Target, an exosome subunit from Methanococcus voltae: MVNSIKISTIANATEDEEKVLDAISFFIPDIIDDEDVDLEITETEGCFENPINIFSAKLKNKKAKITYDYIVDMLKQNTKNVEDLKNDLDLRIEKNAIYLRFDKQKAYLNECILSEGDDTVRVLIKFKLFKPSGKEEEVKRLFLERLDSKSVF

Starting nanobody, numbered sequentially along the chain: QVQLQESGGGLVQAGGSLTLSCAVSGLPVSKLSTGWFRQAPGKEREFVAAISKLFSPTYYTDSVKGRFTISRDNAKNTVFLQMNSLKPEDTAVYYCAAVGRKLGPDAHLEELYDYWGQGTQVTVSS

This is the structural model for those sequences.
């Protein structure tokens, strides 16, 4: 059971805010409204004291599950995404969570492409698990099961 | 059930300002993306501006950027188009449009909008 999703990215303070929000919104299905999303923009400094903004959109419970299904259905349309995930999924899992990184420039272009680059949209998916141990293996099992399932969207 | 009612049109001299309103009934405006289109006599209807329901990003056709501002007031259930520095070529019937999905760079496409108002006339005299 998906408990929450956080979609985030880091941007230079001079970057067009509306374009950054467009990249984040690409990962959010059409039926989601502003009231379903906890949007935070945090002003801070990067490692060279340059001004940056951290954009964070969080969804919970039913809306997180809907968004999870949407993101999985999008990413699996590209067979390279699926191959990459099946090869290195263990590296993306910690405890009850999966961490995915997508190419931000491709997201601006409405393409869902996994990326290990510097300019990414980060998607954090947290699962609600009742097991006292084996959480990472259960998360892996649930995600792979969903990846192999028929698309909802 | 969703209905859109435009108001605020009229006659204005070039260089003047005008505010159009689009009152929404049947749904909270916060659940709709809304836009403005306009049609001058003998021309096809063209996109002017839009505001998305998700995160409120705004989109403008190039000829109105810097002069027109779209905004949404959830408490009044109304969308506004503030039009400044008006030119005779802004003369048109202005239509409010809405849809129950988020908008992106495709906001200019008429086929995305499900609900339309009846229009309000704006005439800019030289």
């Amino acid at each position: 059971m998906v408990n929450s999703i956080k979609i985030s990215t880091i941007a230079n303070a001079t970057e067009d805010e509306e374009k950054v929000l467009d990249a984040i919104s690409f990962f959010i299905p059409d039926i989601i409204d502003d009231e379903d999303v906890d949007l935070e923009i945090t002003e801070t400094e990067g490692c060279f004291e340059n001004p940056i903004n951290i954009f964070s959109a969080k969804l919970k419970n039913k809306k997180a599950k809907i968004t999870y299904d949407y993101i999985v259905d999008m990413l699996k349309q590209n067979t390279k995404n699926v191959e990459d995930l099946k090869n290195d999924l263990d590296l993306r899992i910690e405890k009850n969570a999966i961490y995915l990184r997508f190419d931000k420039q491709k997201a601006y272009l409405n393409e869902c492409i996994l990326s290990e680059g510097d300019d990414t949209v980060r998607v954090l998916i947290k699962f609600k698990l009742f097991k006292p141990s084996g959480k990472e293996e259960e998360v892996k099992r649930l995600f792979l099961e969903r990846l192999d399932s028929k698309s909802v969207f | 059930q969703v209905q859109l009612q435009e108001s605020g049109g009229g006659l204005v001299q070039a260089g003047g300002s005008l505010t159009l309103s689009c009152a929404v009934s049947g749904l909270p405006v916060s659940k709709l993306s809304t836009g403005w289109f306009r049609q001058a006599p003998g021309k096809e209807r063209e996109f002017v501006a839009a505001i998305s329901k998700l995160f409120s990003p705004t989109y403008y056709t190039d000829s109105v950027k810097g002069r027109f501002t779209i905004s949404r007031d959830n408490a009044k259930n109304t969308v506004f188009l503030q039009m400044n520095s008006l030119k005779p070529e802004d003369t048109a019937v202005y239509y409010c449009a809405a849809v129950g999905r988020k908008l992106g760079p495709d906001a200019h496409l008429e086929e995305l909008y499900d609900y339309w108002g009846q229009g309000t006339q704006v005439t800019v005299s030289s």

All structures and binding effects here are computed, not measured, and may be mistaken.

## Mutant 1

Problem: What does S33G in the binder's CDR1 do to affinity?

Solution: It is predicted to leave it about the same. Neither serine nor glycine keeps steady contact with the target, so the hydroxyl seems dispensable. The starting sequence remains the working design.

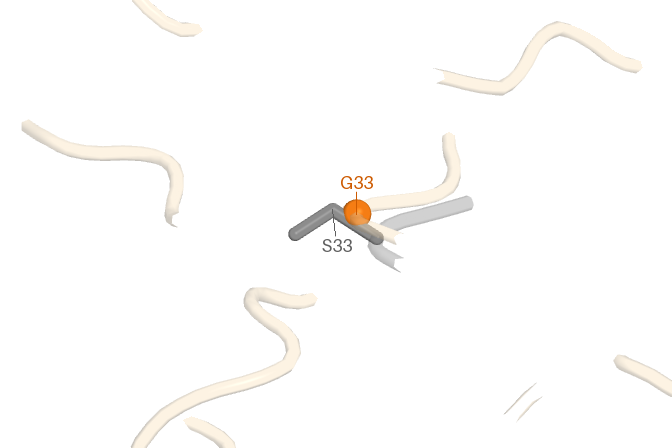
S33G, with the old side chain gray and the new orange; target residues, blue in close-ups, are too distant to appear here. Here and below, any dashes link polar atoms that lie close in one sampled model; the text follows the consensus of the predictions, so the two can differ.

## Mutant 2

Problem: True or false: T58N+K102E makes a weaker binder.

Solution: True, far weaker in the prediction. Originally, T58 in CDR2 hydrogen-bonds to target E18, while K102 in CDR3 meets target S25 and I28 and forms a salt bridge with D30. The mutant cannot be placed reliably. Glutamate may repel D30, but neither mutation is isolated, and both are dropped.

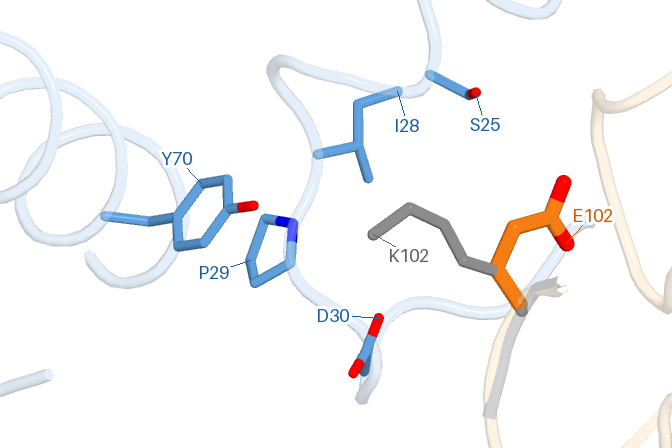
K102E, overlaid on the earlier pose, with target S25, I28 and D30.

## Mutant 3

Problem: Would S56T bind more weakly than the working design, or more strongly?

Solution: Probably neither; the predictions are roughly equal. Binder S56 only grazes target D34, and threonine finds no lasting partner. Binder K31 also loses its salt bridge to target E35, apparently at little cost. S56 stays.

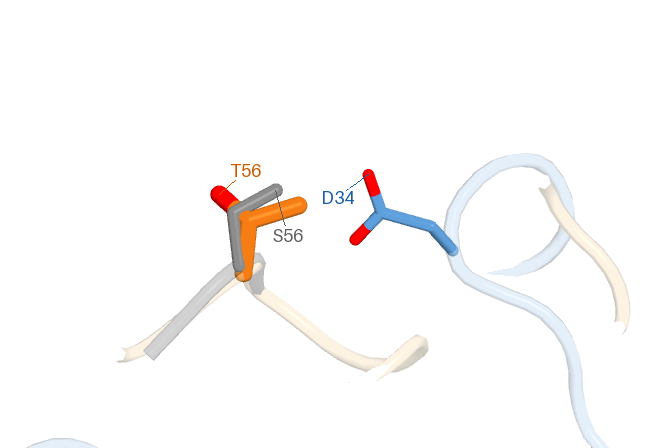
S56T beside target D34.

## Mutant 4

Problem: Is P57Y a gain or a loss for binding?

Solution: A wash, as modelled. Proline rests against target E18; tyrosine also reaches L21 and hydrogen-bonds to the E18 backbone. However, binder T58 loses its hydrogen bonds to E18, perhaps cancelling the benefit. The mutation is not kept.

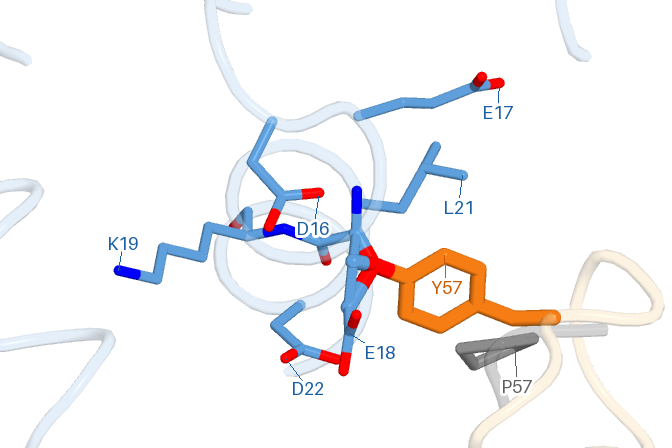
P57Y near target E18, L21 and D22.

## Mutant 5

Problem: Does S56A+R101T favour binding or disfavour it?

Solution: Neither, the prediction suggests. Binder A56 brushes target E18 instead of D34, and T101 still lies against target D30 without arginine's salt bridge. The bridge from binder K31 to target E35 also goes. New packing, of binder Y59 against target D22 and binder P105 against target Y108, may compensate. The working design stands.

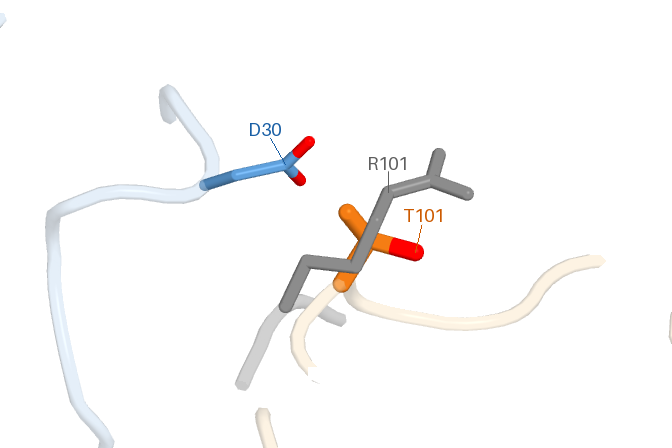
R101T beside target D30.

## Mutant 6

Problem: Does binding survive K53H+T58Y intact?

Solution: No, it is predicted to weaken sharply. Binder K53 normally bonds to the backbone of target D30 and pairs with the charge of D33, while binder T58 holds target E18. No dependable bound arrangement emerges. Shorter, mostly neutral histidine may miss D33, or tyrosine may fit poorly. Neither is kept.

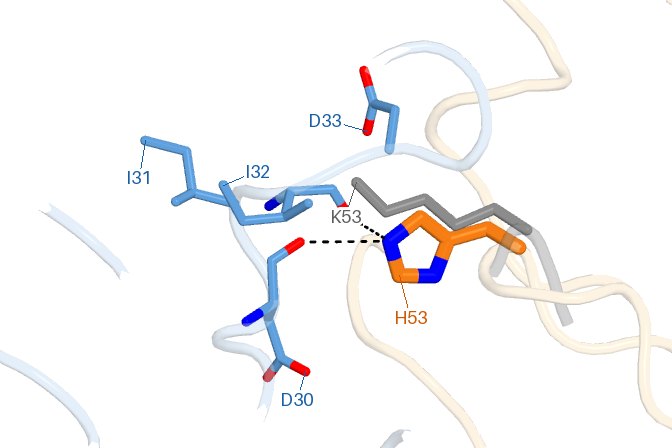
K53H with target D30, I32 and D33.

## Mutant 7

Problem: What does G100P+P105V do to affinity?

Solution: It raises predicted affinity. Binder V105 settles against target Y108, where proline had no steady contact. P100 gives up glycine's faint touch on target D30 but may stiffen CDR3. Binder Y59 gains packing with target D22, and the binder's K102 backbone bonds to D30, although salt bridges from binder K31 to target E35 and binder R101 to D30 disappear. Either mutation could be responsible, and both enter the working design.

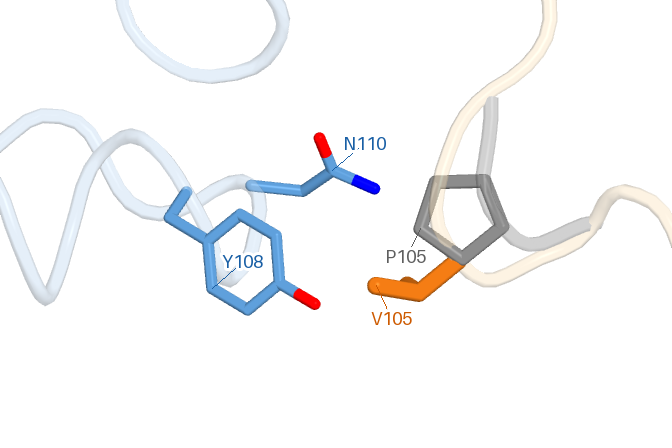
P105V with target Y108 and N110.

## Mutant 8

Problem: True or false: K53W+T58K weakens binding.

Solution: True, and the computed loss is large, leaving no trustworthy placement. Tryptophan cannot reproduce K53's salt bridge to target D33, and lysine may be too long to copy T58's bonds to target E18, despite its complementary charge. Their effects cannot be separated, and the pair is discarded.

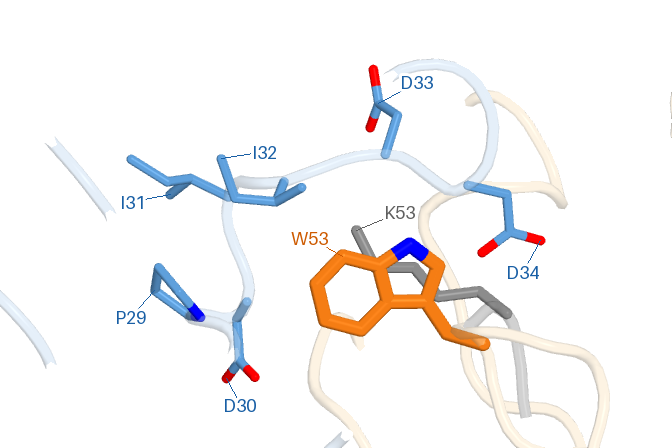
K53W with target D30, D33 and D34.

## Mutant 9

Problem: Would V105Y bind more weakly or more strongly than the working design?

Solution: More weakly, by prediction. Valine sits against target Y108, whereas tyrosine only skims Y108 and D22, and binder Y59 loses its packing against D22. The ring is probably too bulky here, so V105 stays.

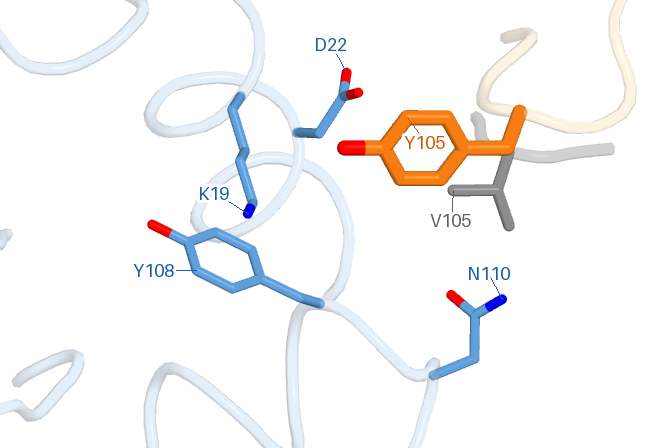
V105Y with target D22, Y108 and N110.

## Mutant 10

Problem: Is S56G+P100E a gain or a loss?

Solution: A predicted loss. Binder position 56 has no stable contact either way, E100 only brushes target D30, and binder Y59 stops packing against target D22. Looser loops or an acid near D30 could be the cause, but the contacts do not settle it. Neither mutation is retained.

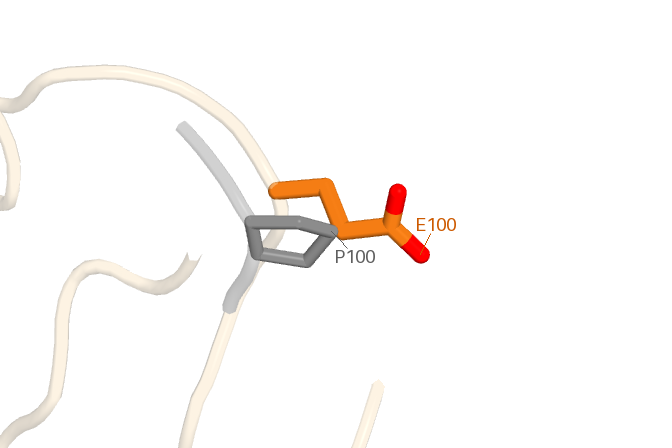
P100E, with no target residue near enough to draw.

## Mutant 11

Problem: Does P57V+R101Q favour binding or disfavour it?

Solution: It favours it, as modelled. Valine keeps proline's contact with target E18 and adds hydrophobic L21, while glutamine lies against target D30 as arginine did. The added nonpolar contact is a plausible cause, though neither mutation is tested alone. Both join the working design.

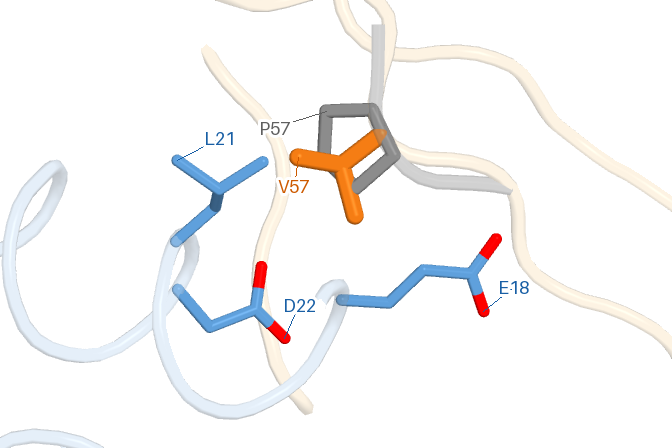
P57V with target E18, L21 and D22.

## Mutant 12

Problem: Does binding come through L54G+T58V intact?

Solution: No, predicted binding falls steeply, and the mutant's position on the target is uncertain. Glycine removes the side chain that covers target S25 and I28. Valine resembles threonine in shape but lacks a hydroxyl for target E18. Either loss could matter, and the working design is unchanged.

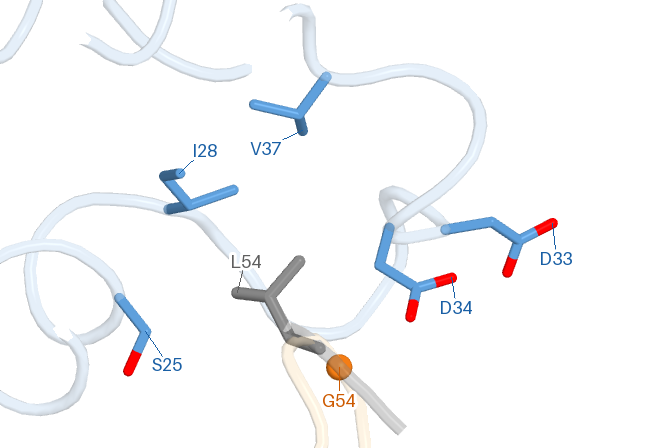
L54G with target S25 and I28.

## Mutant 13

Problem: How does F55L+V105E affect affinity?

Solution: It greatly reduces predicted affinity. Binder F55 covers a largely hydrophobic target patch; leucine keeps S25, V37 and L39 and touches I24, but loses L21 and I28. Binder E105 replaces valine's light contacts with a negative charge near target D22, and binder K53 loses its salt bridge to target D33. Poorer filling and repulsion may both contribute. The pair is dropped.

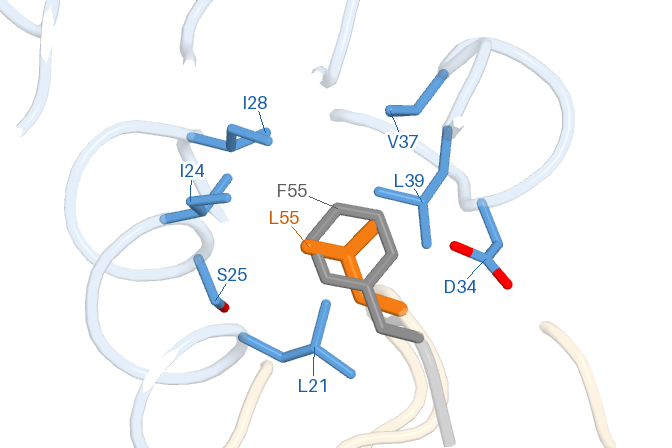
F55L with target L21, I28, V37 and L39.

## Mutant 14

Problem: True or false: K102S makes a weaker binder.

Solution: True, according to the prediction. Serine keeps the backbone hydrogen bond to target D30 but loses the salt bridge, the packing against target S25 and F26, and the bond to the I28 backbone. Lysine's reach and charged tip both appear useful, so K102 stays.

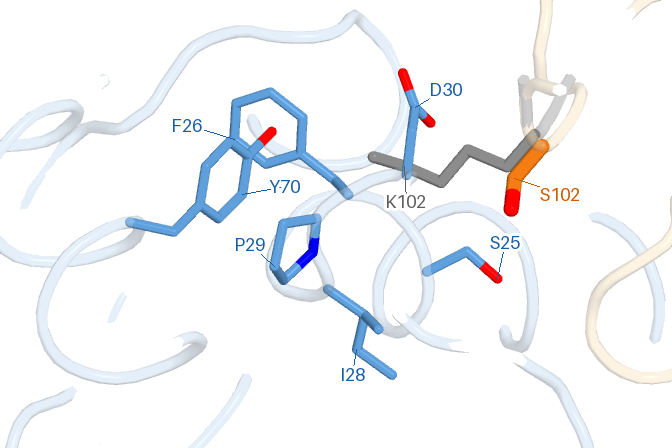
K102S with target S25, F26, I28 and D30.

## Mutant 15

Problem: Would Q101K bind more weakly than the working design, or more strongly?

Solution: More strongly, as computed. Lysine rests against target D30 just as glutamine does, and its charge may suit this acidic loop. Binder K53 gains a hydrogen bond to the backbone of target I32. Binder K102 loses its D30 salt bridge but gains packing with target I28 and a bond to the S25 backbone, so the benefit may be indirect. Q101K is carried forward.

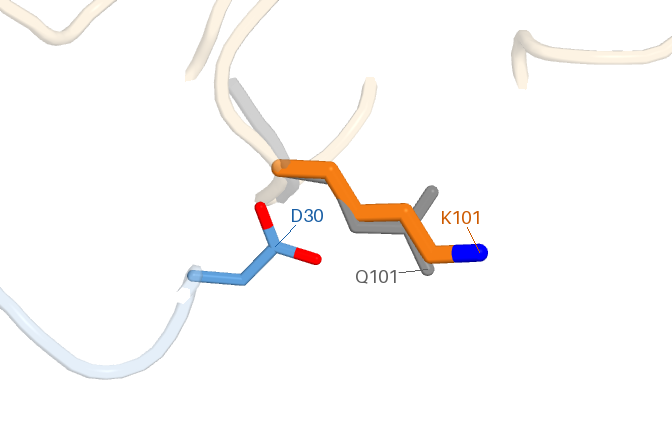
Q101K beside target D30.

## Mutant 16

Problem: Is F55N+T58V a gain or a loss for binding?

Solution: A large predicted loss, with no reliable bound structure. Small, polar asparagine seems ill suited to the hydrophobic patch that F55 covers, and valine removes the hydroxyl that bonds to target E18. Their shares are unknown, and neither is kept.

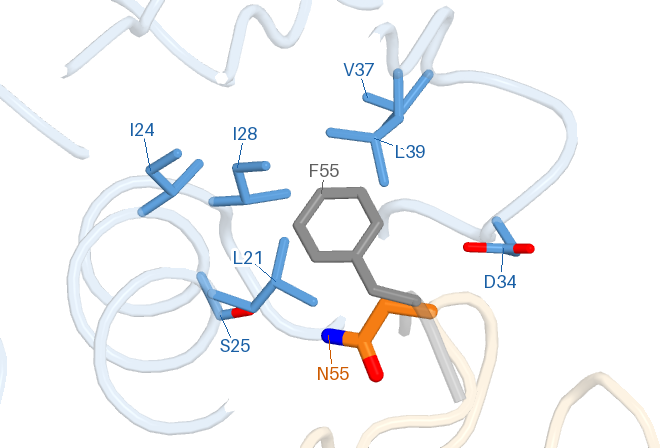
F55N, overlaid on the earlier pose, with target L21, I24, I28 and V37.

## What the target wants

The best design carries P57V+G100P+R101K+P105V and is predicted to bind far better than the start, with a confidently modelled interface.

Its sequence: QVQLQESGGGLVQAGGSLTLSCAVSGLPVSKLSTGWFRQAPGKEREFVAAISKLFSVTYYTDSVKGRFTISRDNAKNTVFLQMNSLKPEDTAVYYCAAVPKKLGVDAHLEELYDYWGQGTQVTVSS

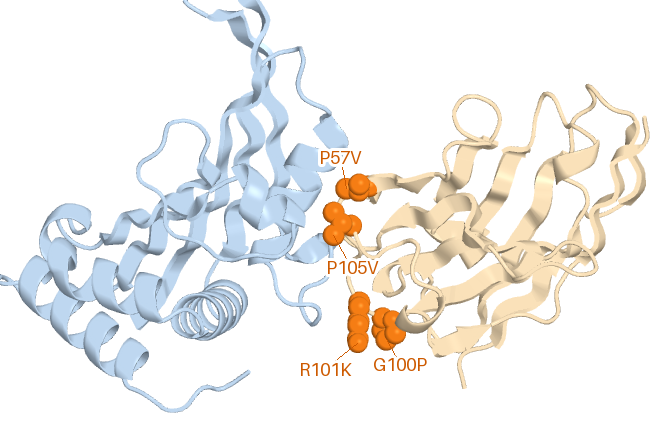
The final complex, with the target pale blue, the binder pale orange and side chains that differ from the start as orange spheres.

The predictions favour a hydrophobic centre in CDR2: L54 against target S25 and I28, and aromatic F55 across target L21, I24, I28, V37 and L39. Beside it, binder T58 and Y59 offer hydroxyls to target E18 and D22. Compact valines suit binder position 57, against target L21, and position 105, against target Y108, while proline at 100 may steady CDR3.

Around the target's acidic D30 and D33, the predictions favour lysines at binder positions 53, 101 and 102. Packing and hydrogen bonds to the target backbone seem to matter alongside charge, since several salt bridges vanish without a net penalty.

They disfavour shortening binder K102 or placing tyrosine at 105. On the less certain evidence of paired mutations, they also argue against shrinking L54 or F55, replacing K53 or T58, and bringing acidic side chains near target D22 or D30.